Side-chain requirements of a minibinder against a fibronectin type-III domain of usherin

The exposed face of a β-sheet poses a mixed chemical problem. At this site on a fibronectin type-III domain of human usherin, a tryptophan and a leucine lie among lysines, an arginine, a histidine and a glutamine. A partner, here a helical minibinder of 90 residues, has to cover the nonpolar surface while accommodating the charged and polar groups beside it.

Target sequence: GTVNVFVKTQGSRKAHVRWEAPFRPNGLLTHSVLFTGIFYVDPVGNNYTLLNVTKVMYSGEETNLWVLIDGLVPFTNYTVQVNISNSQGSLITDPITIAMPPG

Starting binder sequence: MSEKELKKEIISIFGEVIPIVIDNLSDKQFSILKALSGQGGSFEEVLENFKNVKDKDFKEIIEIVKKENKELGEKLEELAEKIKEVIKSQ

A model of the two together, with the target as the first chain:
Amino acid sequence: GTVNVFVKTQGSRKAHVRWEAPFRPNGLLTHSVLFTGIFYVDPVGNNYTLLNVTKVMYSGEETNLWVLIDGLVPFTNYTVQVNISNSQGSLITDPITIAMPPG
Amino acid sequence: MSEKELKKEIISIFGEVIPIVIDNLSDKQFSILKALSGQGGSFEEVLENFKNVKDKDFKEIIEIVKKENKELGEKLEELAEKIKEVIKSQ
């Protein structure tokens, strides 16, 4: 079924992501939280560049359904998705768009 | 109480705490909660993070939680004492 994702910004660079567990009677789940948007990326090792990329901000097998995110760029939009997987398959949530306030 | 159980308790209590206080956190307080939450880290890393947080700073967070939910704030305070006892025993 559909998994709901909730995102709340904190300041201009941070967010709290929470999601609901799918019904899974057995097995360990792996959760990955993906942000797509503008990030500072250091492709050369001495200068950061702003690129629109998908970044895995969290990946874990814990039973908790939330994560605190930092390193976001102010005054930009991000789409947020959670990929929930086990040995049997995976589910990726519908994207949610958030707008980071100015710095 | 095993280390796995204590780590699960940390994650569970912080999962209840964060939604209550996130609108009222300073950047410093956000960083403290992120470091102490245990997500993506080993139990040893969590203990090291607790050692590095000043008691005053953590007590301020506990008071914010107590204002919103006294019982949850007391649970967080009790959890902090359990963690201090584990650190002391090492």

All structures and outcomes described here are computational predictions, untested by experiment.

In the starting complex, binder helix 1 lays F14 against target W66, I18 against target H16, W66 and L68, and D23 beside target K8. Helix 2 brings D27 to target K14, and F30 and K34 to target L68. Each design is made from, and compared with, the best one so far, called the reference, which is initially the starting binder.

If I22L, F30L, L33I and K34T are engineered into this binder, the target is predicted to find it a far looser partner. In the reference, I22 of helix 1 rests on target K8, Q10 and H16, F30 spans target Q10, K14 and L68, and K34 also meets L68, which binder L33 only grazes. The variant has no reliably modelled placement. Smaller side chains may leave L68 poorly covered, but no single change can be blamed.

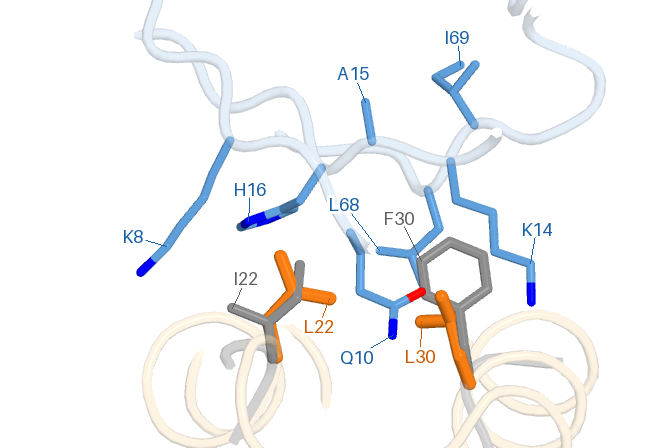
F30L and I22L overlaid on the earlier pose near target Q10, H16 and L68, with old side chains gray, new ones orange and target residues blue. Only one of the repeated predictions is pictured each time, with dashes for its possible hydrogen bonds; the text follows the consensus of the predictions, so the two can differ.

If L72K is made, binding to the target is expected to be better. Binder position 72 lies in helix 5, where neither leucine nor lysine keeps a steady contact with the target, so the contacts do not explain the gain. This design becomes the reference.

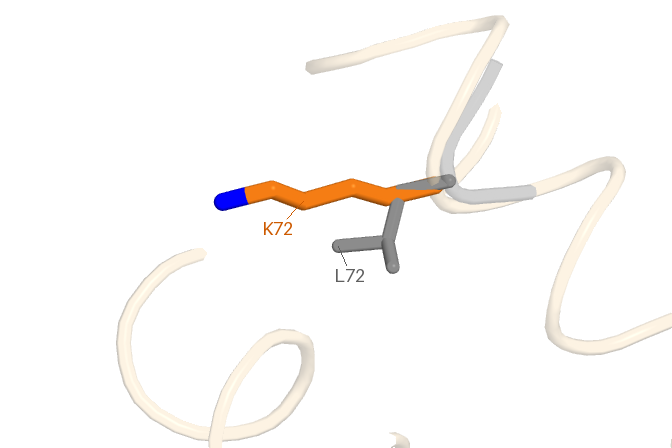
L72K in the binder, with no target residue near enough to be drawn.

Once F14E and L33I are made, the binder is predicted to grip the target far more loosely than the reference does. F14 had rested on target W66, whereas L33 hardly reached target L68, and no dependable complex emerges afterwards. A carboxylate is a poor substitute for a phenyl ring against tryptophan, making F14E the likelier cause, although this pair does not separate the two.

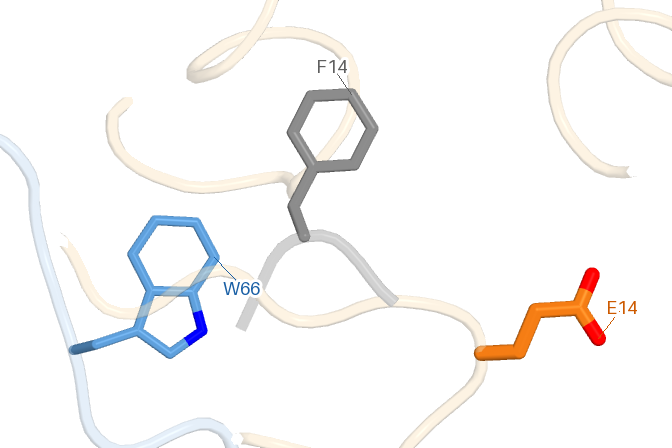
F14E superimposed on the earlier pose, beside target W66.

With I64K engineered into the binder, the target is expected to find it a tighter partner. This position in binder helix 4 has no lasting target contact before or after. As at position 72, lysine replaces a hydrophobic residue and may suit the binder's own surface or fold, but the interface offers no explanation. I64K is carried forward with L72K.

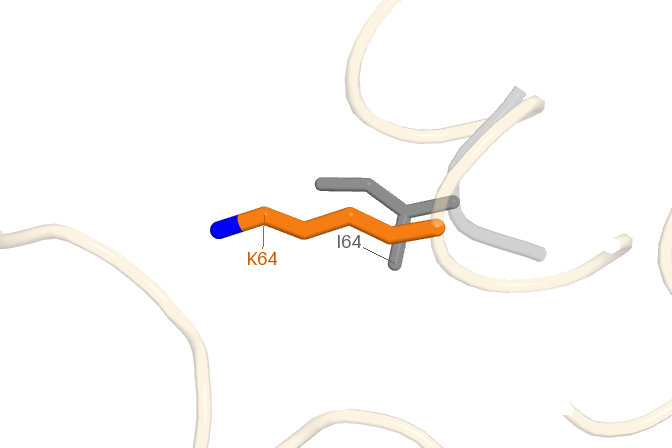
I64K in the binder, with no target residue within drawing distance.

If D23P and L33T are made, predicted binding is much poorer. D23 had formed a salt bridge with target K8, while L33 lay at the fringe of target L68; the variant cannot be placed with confidence. Proline removes the charge and a backbone NH, so it may both cost the ion pair and distort helix 1. A contribution from L33T remains possible.

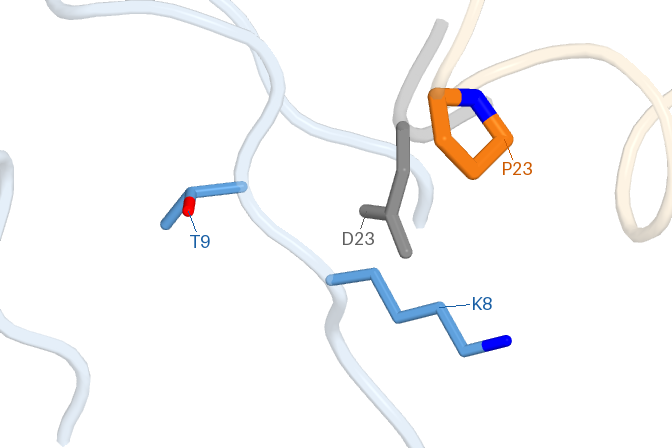
D23P shown with target K8 and T9.

Once F14E is made alone, the modelled grip is far looser than that of the reference. The ring that lay against target W66 is gone, and no convincing bound arrangement remains. This change is therefore damaging without L33I, probably because glutamate offers the indole little nonpolar surface and is costly to withdraw from water.

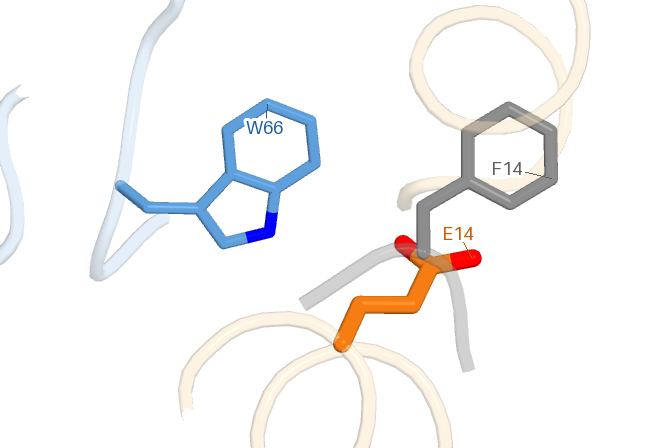
F14E shown with target W66.

If D23E and S31D are introduced, the target is predicted to find the binder a tighter partner. E23 keeps the salt bridge to target K8, and its longer chain also lies against that lysine. In helix 2, S31 had scarcely met target K14, whereas D31 forms a salt bridge with it, despite the nearby negative charge of target D70. Both changes plausibly suit these lysines, and both enter the reference, their separate shares unknown.

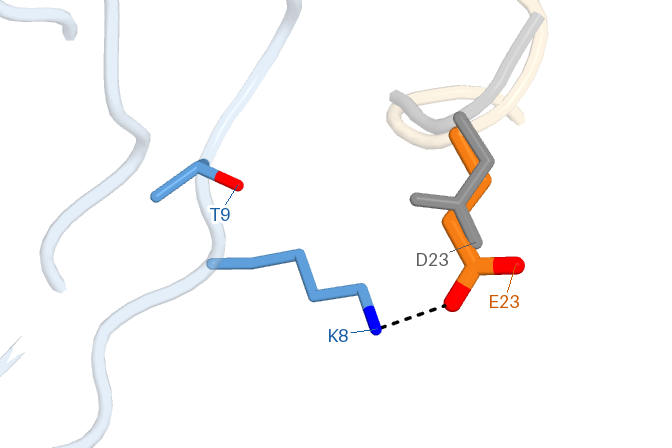
D23E beside target K8 and T9.

If I11N, G15Y, I20L and I22V are made, all in helix 1, binding is computed to be better. G15 had only brushed target W66. Y15 lies against target R18, L65 and W66, and makes hydrogen bonds to the backbone of target W19 and, through its own backbone, to R18. N11 preserves the contacts with target N64 and W66, L20 stays off the interface, and V22 keeps target K8 and H16 but gives up Q10.

Elsewhere, binder P19 gains a backbone hydrogen bond to target K8 and contact with R18, binder D27 gains a hydrogen bond to target Q10, and binder E23 loses its salt bridge. Filling the space beside a glycine is an attractive explanation, but it is not isolated here. All four changes are carried forward.

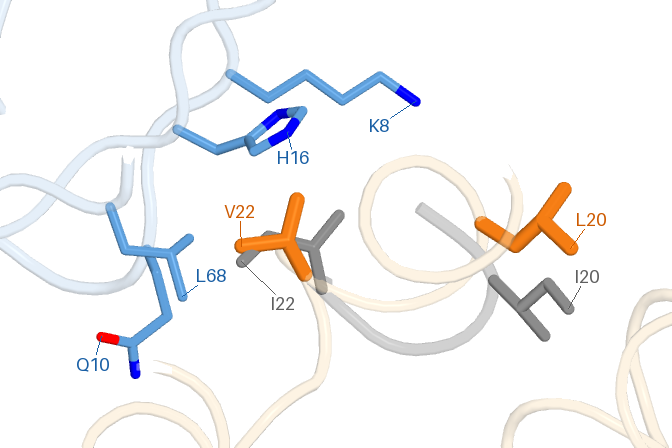
I22V and I20L with target K8, Q10, H16 and L68.

Once Y15E, I18T, F30L and Q39L are made, the binder is expected to hold the target far more loosely than the reference does. Besides removing the tyrosine, these changes shrink I18 over target H16, W66 and L68, and replace the F30 ring beside L68. They also remove the amide of loop residue Q39, which had bonded to the target backbone at W66 and L68. No trustworthy complex is obtained, and the loss cannot be apportioned.

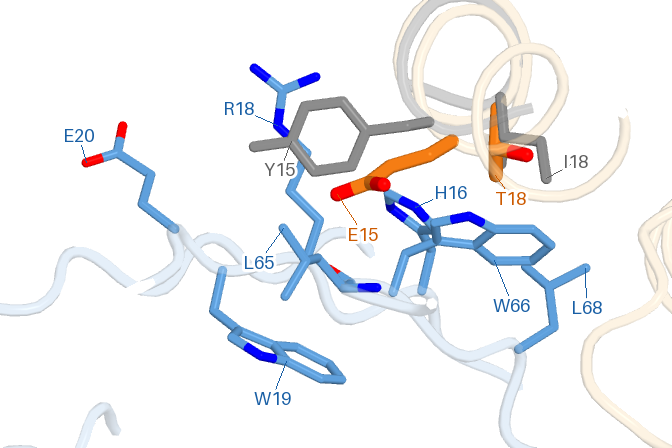
Y15E and I18T overlaid on the earlier pose, near target H16, R18, W66 and L68.

With Y15F, P19L, V22I and L33A engineered in, the target is predicted to find a far looser partner. F15 still touches target R18 and W66 but loses L65 and the hydrogen bonds of Y15. L19 retains only target H16, I22 trades target K8 for L68 and a backbone bond to Q10, and A33 remains marginal. Binder I18 also leaves target H16 and L68, and binder N11 loses its bond to W66, suggesting that helix 1 as a whole sits less well.

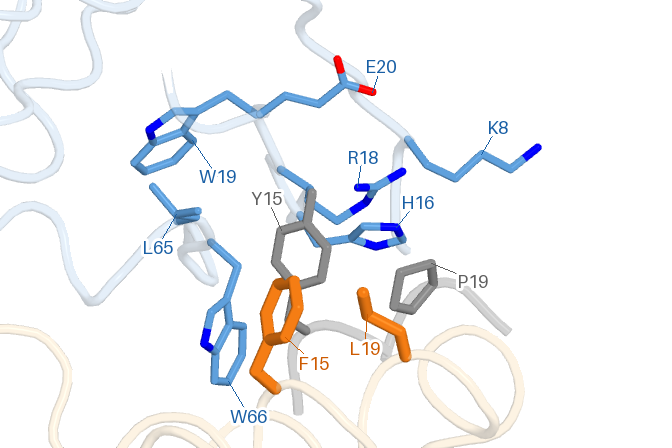
Y15F and P19L with target K8, H16, R18, W19 and W66.

If K34Y is made, binding is expected to be much poorer. In the reference, K34 of helix 2 lies along target L68 and donates a hydrogen bond to its backbone; with tyrosine there is no credible docked structure. A flexible chain ending in an amine can do both jobs, and a rigid ring probably cannot reproduce that geometry.

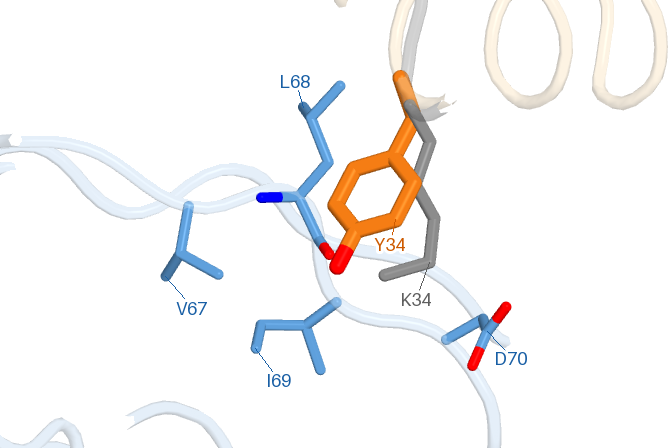
K34Y laid onto the earlier pose, with target V67, L68, I69 and D70.

Once E23Q is made, the predicted grip is far looser than that of the reference. E23 now touches target K8 without a salt bridge, and glutamine is almost the same size, yet the variant finds no secure placement. The contacts alone do not explain this. Since aspartate and glutamate both serve here, longer-range attraction to the lysine may matter.

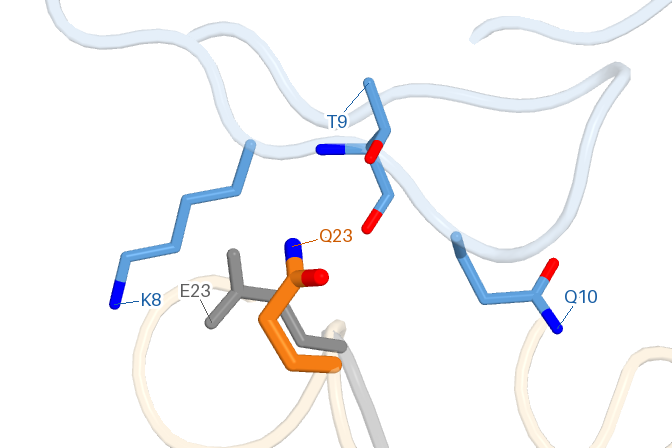
E23Q superimposed on the earlier pose, near target K8, T9 and Q10.

If L25N and D27Q are built into the binder, the target is expected to find it a far looser partner. Loop residue L25 had bonded to target Q10 through its backbone, and D27 had bonded to Q10 while pairing with target K14. The new complex is too uncertain to interpret. Loss of the salt bridge is a plausible cause, though asparagine could also reshape the loop.

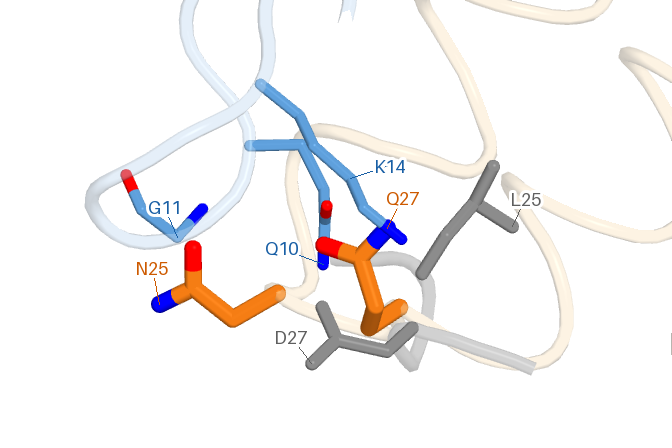
D27Q and L25N overlaid on the earlier pose, with target Q10, G11 and K14.

If N11Y, L25M, K34R and Q39M are made, computed binding is much poorer. Y11 keeps the earlier contacts and adds target T63, while M25 and R34 reproduce those of their predecessors. M39 stays on target W66 and V67 but loses Y58 and the hydrogen bonds to the target backbone. That is the visible loss, and methionine cannot donate such bonds, but the other changes may carry costs that contacts do not reveal.

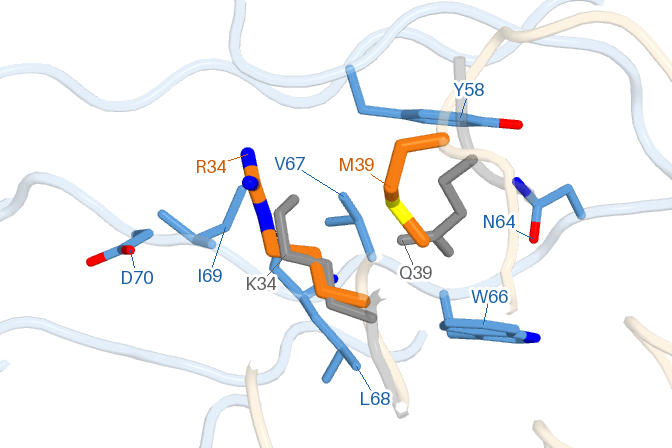
Q39M and K34R with target Y58, W66, V67 and L68.

Once Y15Q and Q39K are made, the binder is predicted to grip about as tightly as the reference does. Q15 touches only target W66. K39 meets target Y58, N64 and W66 and keeps the bond to the W66 backbone, though not to that of L68. Binder P19 loses target R18, and binder K34 loses its hydrogen bond. The tyrosine's contacts thus appear dispensable, unless K39 compensates for them. The reference is unchanged.

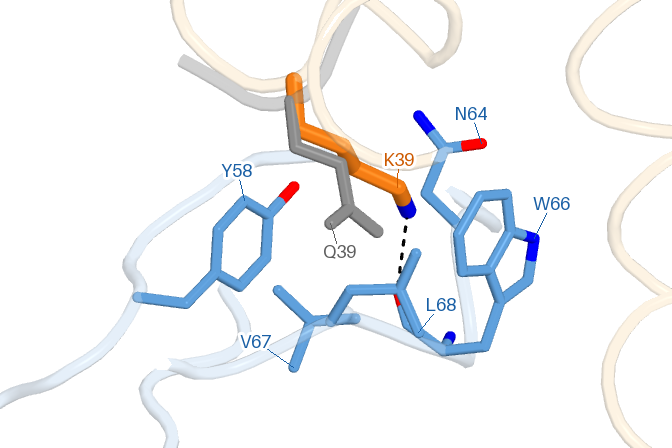
Q39K with target Y58, N64, W66, V67 and L68.

With K34M engineered in, the target is predicted to find the binder a far looser partner. Methionine could mimic lysine's packing against target L68 but cannot donate the bond to its backbone, and no reliable complex results. The preceding design tolerates losing that bond while keeping K34, so the lysine's charge or polarity may matter more than the bond itself.

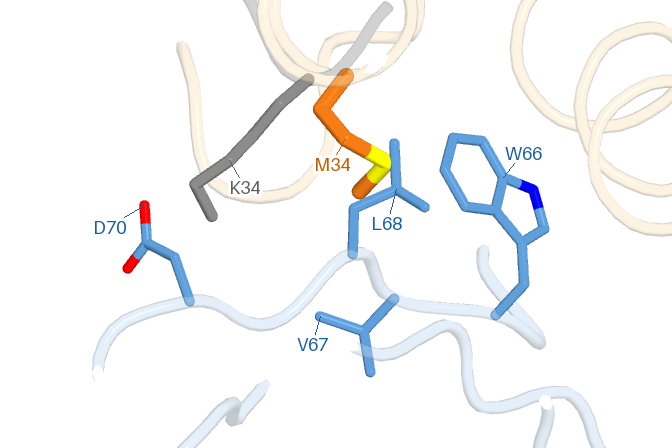
K34M laid onto the earlier pose, near target W66, V67, L68 and D70.

If F30L is made alone, binding is expected to be much poorer. From helix 2, F30 reaches target Q10, K14, A15, L68 and I69, whereas the leucine variant has no well-defined bound position. Hydrophobicity alone seems insufficient, and the broad, flat ring is probably needed to span these strands. This change may also have contributed to the losses in the earlier combinations containing it.

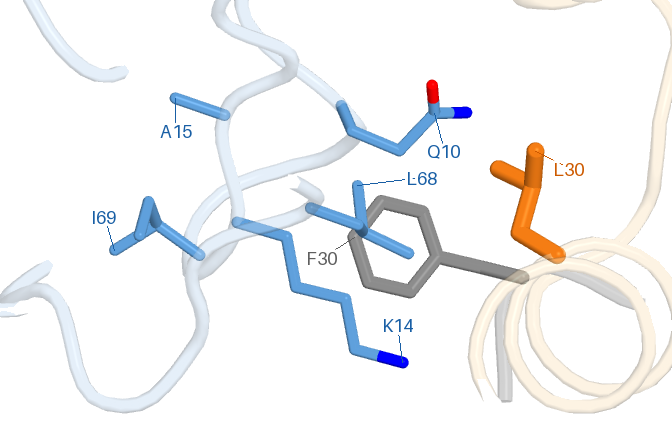
F30L with target Q10, K14, A15, L68 and I69.

Once D27H is made, the modelled grip is far looser than that of the reference. D27 of helix 2 had combined a hydrogen bond to target Q10 with a salt bridge to target K14, and the variant cannot be positioned reliably. Histidine is bulkier and lacks the negative charge. Together with the design containing D27Q, this suggests that the position needs a carboxylate.

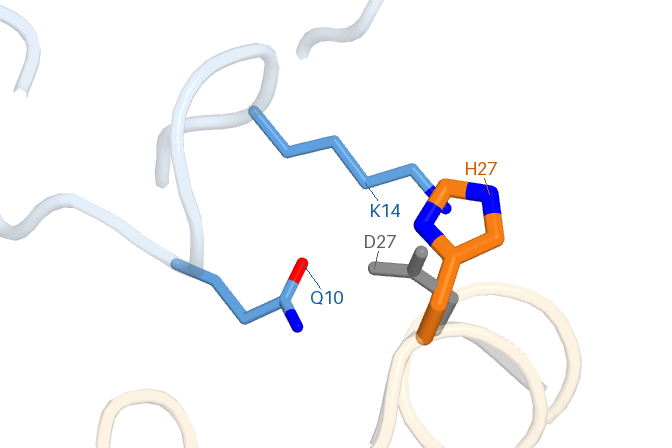
D27H superimposed on the earlier pose, beside target Q10 and K14.

The best design overall carries I11N, G15Y, I20L, I22V, D23E, S31D, I64K and L72K. It is predicted to bind far better than the starting binder, and its interface is modelled with confidence.

Final binder sequence: MSEKELKKEINSIFYEVIPLVVENLSDKQFDILKALSGQGGSFEEVLENFKNVKDKDFKEIIEKVKKENKEKGEKLEELAEKIKEVIKSQ

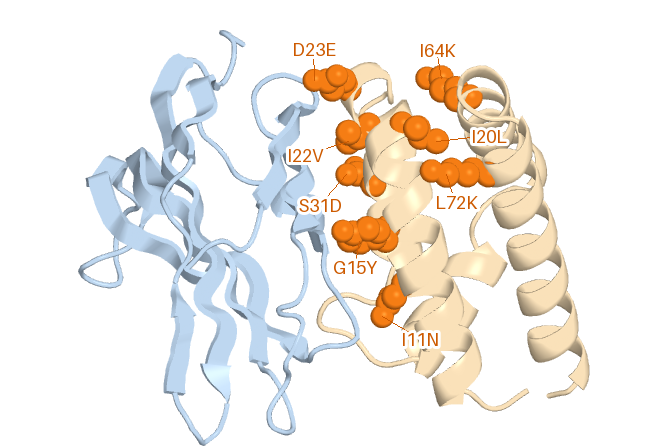
The whole final complex, with the target pale blue, the binder pale orange and side chains that differ from the start as orange spheres.

The predictions favor a binder that covers target W66 and L68 with nonpolar side chains and meets target K8 and K14 with acids. Single changes give the firmest support to phenylalanine at binder positions 14 and 30, carboxylates at 23 and 27, and lysine at 34. Binder I18, D31 and a hydrogen-bond donor at 39 fit the same picture, but are supported only by combined changes. Tyrosine at 15 makes broad contact, although glutamine serves comparably alongside K39. Away from the interface, lysines at binder positions 64 and 72 are favored for reasons the contacts leave open.

The changes to avoid, on these predictions, are an acid in place of binder F14, a smaller aliphatic residue for F30, loss of the negative charge at 23 or 27, and an uncharged replacement for K34. Even apparently conservative exchanges, such as glutamate to glutamine or phenylalanine to leucine, can carry a large predicted cost at this site.